# A nanobody interface with a PqqD family protein

The starting design was a nanobody (VHH) modelled against a PqqD family protein from unclassified Acidobacteriota. The target sequence may represent one domain of that protein.

Target: MNVEFPLFVFEKDDRSMLLIERPDRLLYHLETIDIENDEYLFWDSTGAGVSVSVARDAIDQITRCNQSMSLSDAFKAYVQSLGLGVSVDGPPIEVWRRIQSRIPKRKPLWRRLFGR

Starting design: DVQLVESGGGLVQAGGSLRVSCAASGRTDYIRTMGWFRQAPGKEREFVAAIKWRNGNTYYADSVKGRFTISRDSAKNTVYLQMNSLKPEDTAVYYCAAKVKYYDYYSGRKVAENYWGQGTQVTVSS

The two are predicted to dock like this:
């Protein structure tokens, strides 16, 4: 089964999310050691769960998997963490766009690089 | 603890170049990211550039892309910022920053901390 980009990424510690458009952007946004430490959950553009593995400090495999948490549940947690009252019903990319349109201030890149 | 020491700041004419350095010492094994922020008088501190320590990926603020280059010497735990085509608007105190991240076995928590240098003044005259 082929994983369909973009991927939706959920960070377990702070319940934040980001969208990764292409495979070559995974390590632009994420670090191998954090993936190895199981800090994230992933879904593809269809909402299917995705597993990302690392070997030799590089992305090894990106495959569909069963997730205990659905993408809809991840969107709910994300919306809740933002204090927004936004519906998470509908296709994943439409939900993503709806959430992004309600965020009053875009998160600057350095927040992920130097974030807690 | 990590200590950061900047050097290389100074006065330069517009259009000129300057290179600032930041050496990290102490418990440097857990450094994940090093980078530069700057603060001009009366303005908030803003991001300039960063490099991820492990894979070498670089990141730049839009205002400096194409003019500034961040690089590293991992053996010396040192990061450099080469600043070309300098403008008066680049005048600021430049601060080195390092992000450290590790797993604290005793607390059972992941620890992420930022360390800052004391800054180096860069002044670009017209």
């Amino acid at each position: 089964m082929n994983v369909e980009f973009p991927l939706f990424v959920f960070e377990k510690d702070d319940r934040s999310m980001l969208l990764i458009e292409r495979p070559d952007r995974l390590l632009y946004h994420l670090e191998t050691i954090d993936i190895e430490n199981d800090e994230y959950l992933f879904w593809d553009s269809t909402g299917a769960g995705v597993s990302v593995s690392v070997a030799r400090d590089a992305i090894d495999q990106i495959t569909r998997c069963n997730q205990s948490m659905s993408l809809s549940d991840a969107f709910k947690a994300y919306v809740q963490s933002l204090g927004l009252g936004v519906s998470v019903d509908g296709p994943p990319i439409e939900v993503w766009r709806r959430i992004q349109s309600r965020i009053p201030k875009r998160k600057p890149l350095w927040r992920r690089l130097f974030g807690r | 603890d990590v200590q950061l020491v900047e050097s290389g700041g100074g006065l330069v004419q517009a259009g000129g170049s300057l290179r600032v350095s930041c050496a990290a010492s102490g418990r440097t094994d857990y450094i994940r990211t090093m980078g530069w922020f700057r603060q001009a008088p009366g303005k908030e501190r803003e991001f300039v550039a960063a490099i991820k320590w492990r894979n070498g990926n670089t990141y730049y603020a839009d205002s400096v892309k194409g003019r500034f280059t961040i690089s590293r010497d991992s053996a010396k735990n040192t990061v450099y910022l080469q600043m070309n085509s300098l403008k008066p608007e680049d005048t600021a105190v430049y601060y080195c920053a390092a992000k450290v991240k590790y797993y604290d076995y005793y607390s059972g928590r992941k620890v992420a901390e930022n360390y800052w240098g004391q800054g180096t003044q860069v002044t670009v005259s017209s």

Residues are numbered sequentially along each chain, without an antibody numbering scheme. Every structure and outcome here came from computation, and no affinity was measured.

The nanobody sat across two regions of the target. Its Thr33, Phe37, Phe47, Ala50 and Ala97 lay against a hydrophobic helix bearing the target's Trp110, Leu113 and Phe114. Its CDR2 hydrogen-bonded to the backbone at the target's Leu27 and Tyr28, while its basic side chains paired with nearby acids. Each design carried one substitution and was compared with the parent, the best design up to that point.

## CDR2 and CDR3 along the target backbone

Taken alone, K52H was predicted to bind less tightly than the parent. In CDR2, Lys52 had hydrogen-bonded to the backbone of the target's Tyr28 and rested against its Glu31. Histidine only grazed Glu31, so in this setting the shorter side chain apparently gave up a backbone bond without finding a substitute.

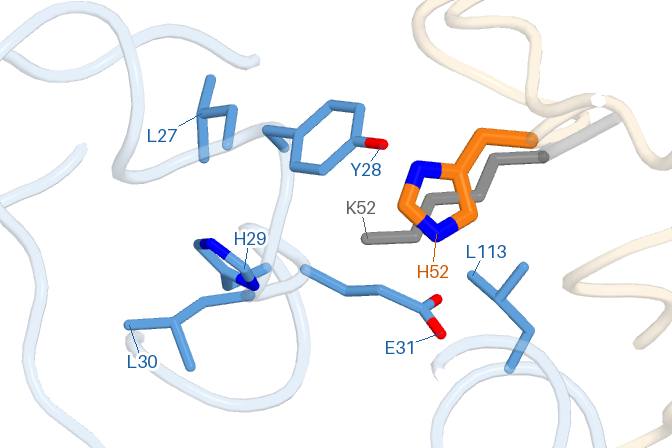
K52H near the target's Leu27, Tyr28 and Glu31, with the old side chain in gray, the new one in orange and target residues in blue. In every panel, a dashed line is a polar contact in that particular model; the discussion ignores those that don't recur across predictions.

K52E counted as a large loss for predicted binding. The design could not be placed reliably on the target, so its contacts are unknown. A carboxylate cannot donate lysine's hydrogen bond, and it would probably be repelled by the target's Glu31.

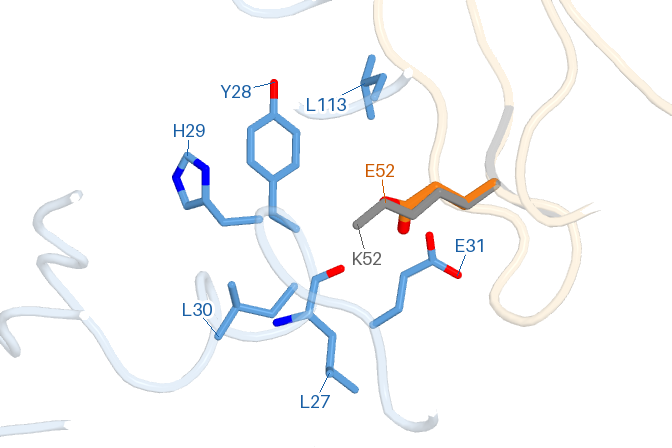
K52E laid onto the parent's pose, near the target's Tyr28 and Glu31.

The computed verdict on K99R was greatly reduced binding. Lys99, in CDR3, had lain against the target's Phe114 and hydrogen-bonded to the backbone of its Gly115. Arginine kept the charge but yielded no dependable pose, perhaps because its broad guanidinium group fitted poorly at the end of the helix.

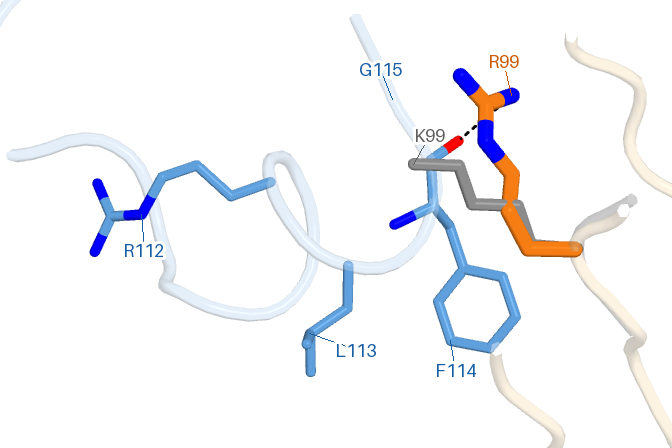
K99R beside the target's Leu113, Phe114 and Gly115.

The Y59F design was expected to bind more weakly than the parent. Tyr59, in CDR2, linked both target regions, packing against Tyr28, Leu109 and Leu113 while hydrogen-bonding to the Tyr28 backbone. With phenylalanine, the binding geometry became uncertain. Since only the hydroxyl had been removed, that hydrogen bond probably helped to position the nanobody.

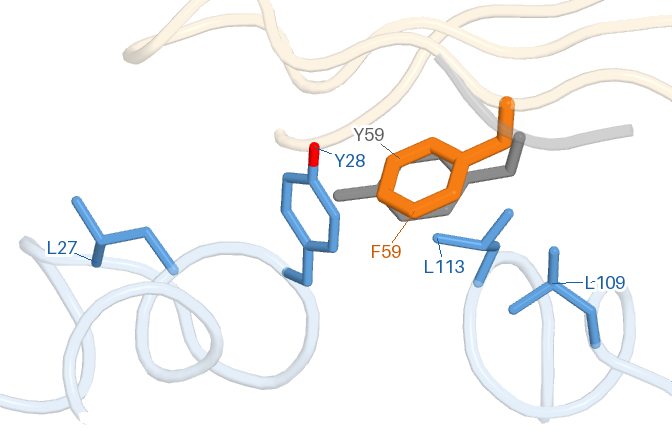
Y59F among the target's Tyr28, Leu109 and Leu113.

## Contacts with the target's loops and C-terminal helix

R54I counted as a gain for predicted binding. Arg54, in CDR2, had formed a salt bridge with the target's Asp57, and isoleucine simply packed against that residue. Elsewhere, the binder's Lys52 gained a hydrogen bond to the target's Leu27 backbone, and Lys99 gained one to the Leu113 backbone along with a salt bridge to Glu31. The binder's Arg32 lost its contacts with Glu31 and Asp34.

Isoleucine has no special attraction to aspartate, so the benefit may have come from this wider rearrangement. R54I was carried forward.

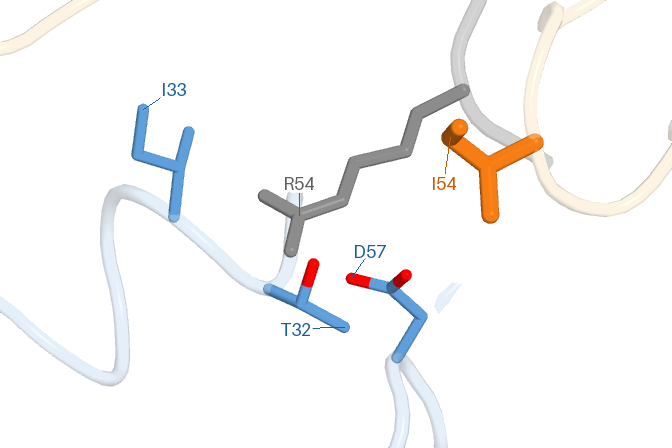
R54I near the target's Thr32, Ile33 and Asp57.

For A112T, the prediction was sharply reduced binding. This CDR3 position touched the target's Arg116 as either alanine or threonine, so the local contact did not explain the result. Several salt bridges formed elsewhere, but the binder's Lys52 lost backbone bonds to the target's Leu27 and Leu30, and Ile54 left Asp57. The branched side chain may have shifted how the nanobody sat.

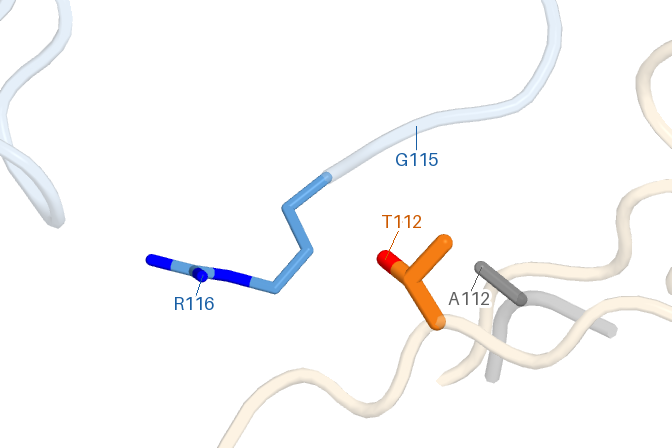
A112T beside the target's Gly115 and Arg116.

On its own, T33L was predicted to tighten binding. Thr33, in CDR1, had touched the target's Phe114, whereas leucine reached Leu113 as well. A longer, nonpolar side chain plausibly covered this hydrophobic surface more fully. The binder's Asn57 and Lys110 also gained hydrogen bonds to the target backbone at Leu27 and Arg116, respectively, although Lys101 stopped packing against Asp34. The new parent carried R54I and T33L.

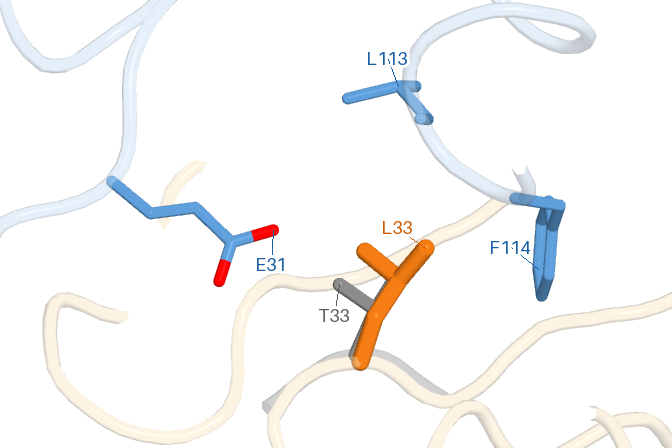
T33L with the target's Glu31, Leu113 and Phe114.

Y59V amounted to a major setback for modelled binding. Valine still touched the target's Leu109 but lost tyrosine's packing against Tyr28 and Leu113, as well as the backbone hydrogen bond. The binder's Asn55 gained a bond to the Leu27 backbone, while its Lys110 and Asn114 lost contacts at the target's C-terminus. Valine was probably too short to span both regions.

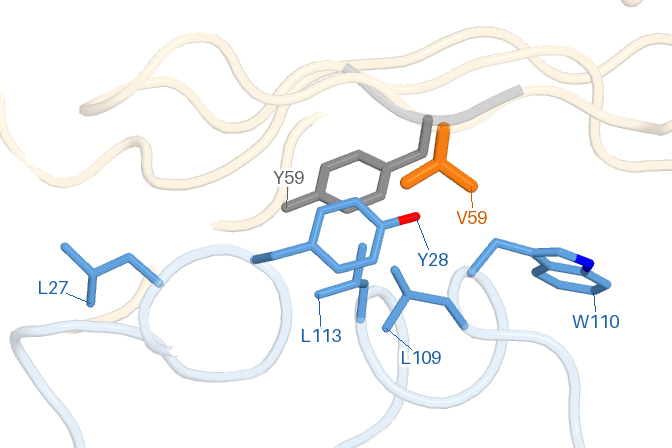
Y59V among the target's Tyr28, Leu109, Trp110 and Leu113.

## Around the target's Glu31 and Leu113

The computed verdict on K52H, made now in the parent carrying R54I and T33L, was improved binding. Lys52 had been bonded to the backbone of the target's Leu27, Tyr28 and Leu30. Histidine gave up those bonds and instead packed against Glu31 and hydrogen-bonded to it. The binder's Arg32 recovered its packing and salt bridge with Glu31 and added a hydrogen bond to the target's Thr32. Meanwhile, the binder's Lys101 lost a salt bridge to Glu31, and Tyr103 lost a hydrogen bond to Glu39.

The same substitution had been unfavorable in the starting design, where histidine hardly reached Glu31. The intervening substitutions may have positioned the ring to engage it, although their separate roles were not tested. K52H joined them in the parent.

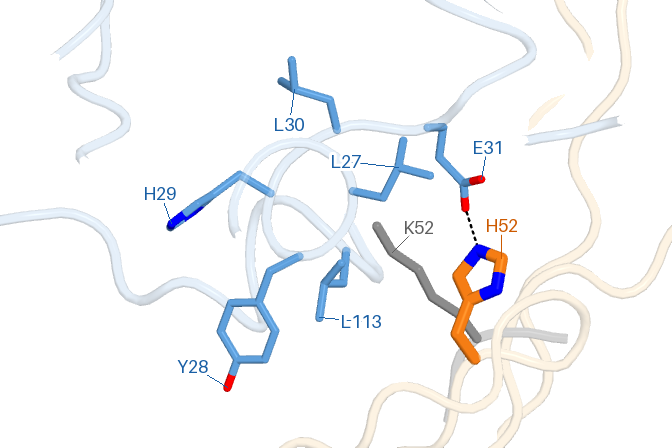
K52H with the target's Leu27, Tyr28, Leu30 and Glu31.

The L33A design was expected to hold the target less tightly than the parent. Alanine kept leucine's contact with the target's Leu113 but no longer reached Phe114. The binder's Arg32 also stopped packing against Glu31, and Lys110 lost a salt bridge to Asp13. Both threonine and alanine thus fell short of leucine, suggesting that position 33 needed enough nonpolar bulk to cover Leu113 and Phe114 together.

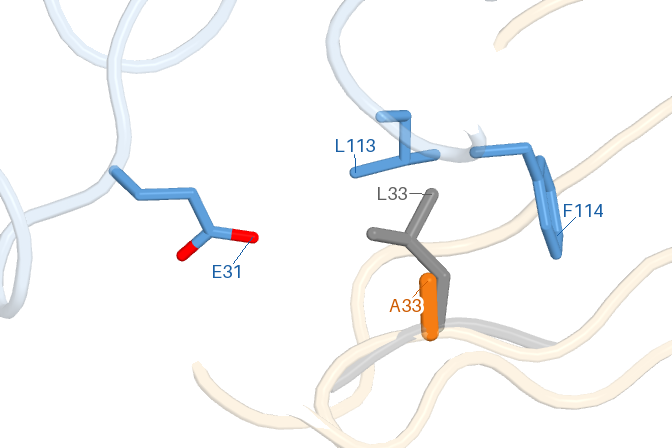
L33A with the target's Glu31, Leu113 and Phe114.

R32K was a step back for predicted binding. In CDR1, Arg32 had packed against the target's Glu31 and Ile33, formed salt bridges with Glu31 and Asp57, and hydrogen-bonded to Thr32. Lysine only brushed Glu31 and Ile33. Elsewhere, the binder's Tyr103 lost its packing against Asp34, and Lys110 switched from Asp13 to Asp34. Charge alone seemed insufficient, probably because arginine's guanidinium can engage several partners at once.

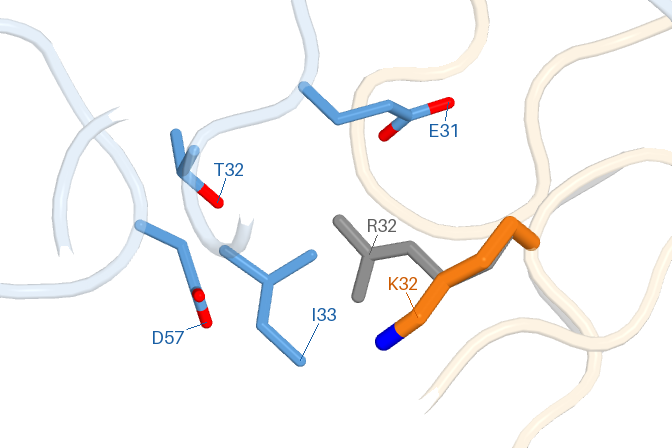
R32K among the target's Glu31, Thr32, Ile33 and Asp57.

## The target's Tyr28 and the neighboring acidic surface

For Y59S, the prediction was greatly weakened binding, and no trustworthy pose emerged. Serine retained a hydroxyl but presumably held it too close to the binder's main chain to reach the target's Tyr28 backbone. It also lacked the ring that had rested on Tyr28, Leu109 and Leu113.

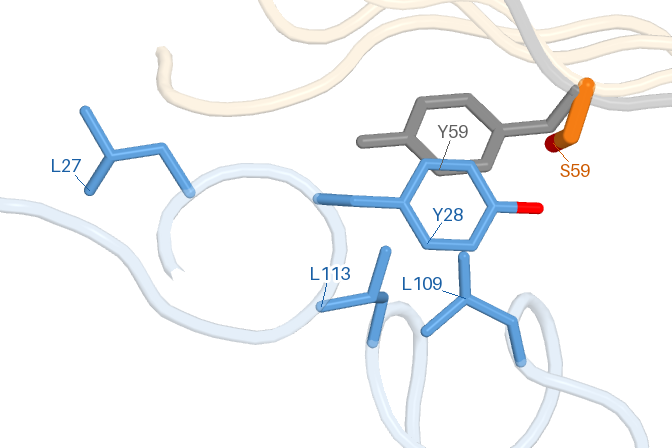
Y59S near the target's Tyr28, Leu109 and Leu113.

Taken alone, N57S was predicted to loosen binding. The binder's Asn57, in CDR2, had hydrogen-bonded to the target's Leu27 backbone and packed against Tyr28. Serine made only glancing contact with either, probably for lack of reach. The binder's Lys101 and Tyr103 gained contacts with Asp34 and Glu39, respectively, while Arg32 lost its packing against Glu31.

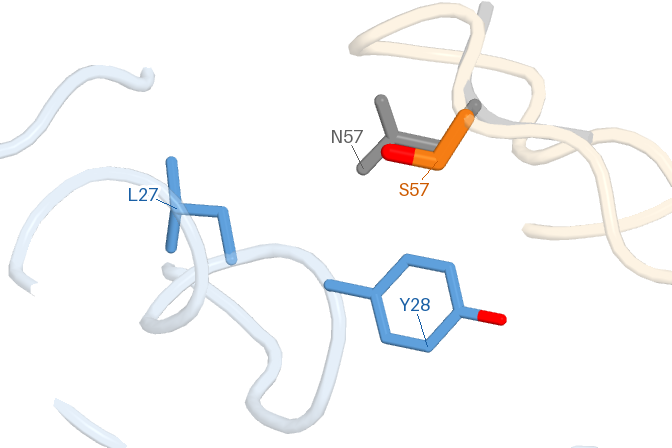
N57S beside the target's Leu27 and Tyr28.

Y59K counted as a severe loss for modelled binding, with no well-defined placement on the target. Lysine offered length and a hydrogen-bond donor, but it replaced a rigid ring with a flexible, charged chain beside the target's Leu109 and Leu113. Together, the substitutions here suggested that both tyrosine's ring and its hydroxyl mattered.

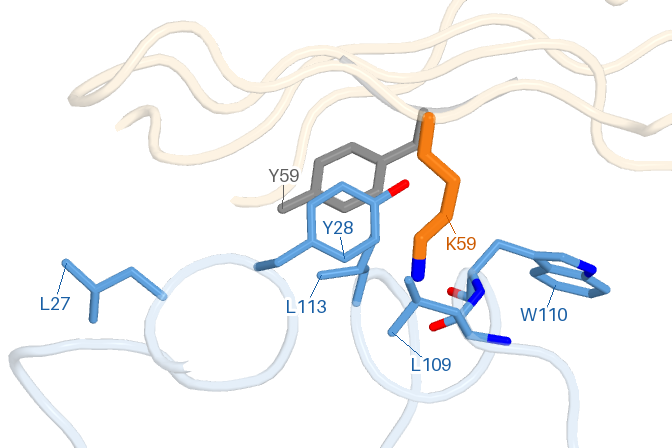
Y59K laid onto the parent's pose, near the target's Tyr28, Leu109 and Leu113.

The computed verdict on R32D was greatly reduced binding. No reliable complex was obtained, so the explanation rests on the parent's contacts. Aspartate would bring a short, negative side chain to a site where arginine had paired with the target's Glu31 and Asp57, likely turning attraction into repulsion.

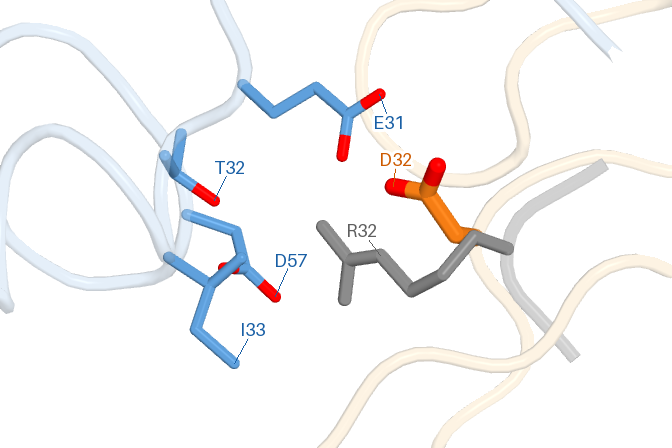
R32D near the target's Glu31, Thr32, Ile33 and Asp57.

## What the target asks of a binder

The best design combined T33L, K52H and R54I. It was predicted to bind far better than the starting design, and its interface was modelled with confidence.

Final design: DVQLVESGGGLVQAGGSLRVSCAASGRTDYIRLMGWFRQAPGKEREFVAAIHWINGNTYYADSVKGRFTISRDSAKNTVYLQMNSLKPEDTAVYYCAAKVKYYDYYSGRKVAENYWGQGTQVTVSS

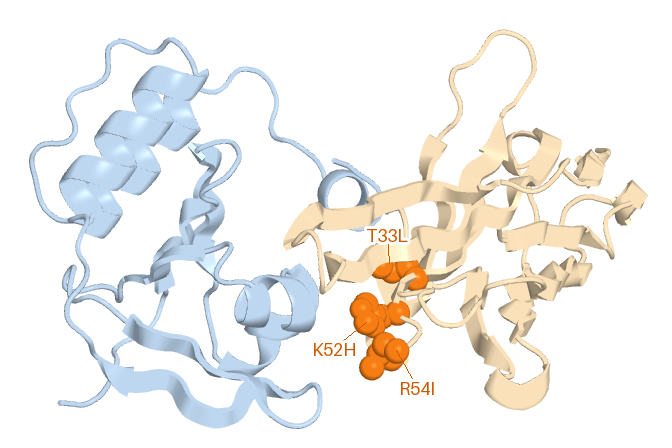
The final complex, with the target in pale blue, the binder in pale orange and the side chains that differ from the start as orange spheres.

The predictions favor nonpolar coverage of the target's C-terminal helix, with a leucine at binder position 33 spanning Leu113 and Phe114. The binder's Phe37, Phe47, Ala50 and Ala97 completed this surface but were not varied. Along the target backbone, the predictions favor side chains of the proper reach and shape: tyrosine at binder position 59, asparagine at 57 and lysine at 99.

Facing the target's acids, they favor arginine at binder position 32 and isoleucine over arginine at 54. Histidine was preferred at 52, but only with Leu33 and Ile54 in place. The binder's Lys101, Tyr103 and Lys110 also met acidic residues, though their importance went untested.

The predictions argue against acidic side chains at binder positions 32 and 52, smaller ones at 33 and 57, and threonine in place of Ala112. They also caution against assuming that similar residues are interchangeable, since R32K, K99R and Y59F each weakened computed binding.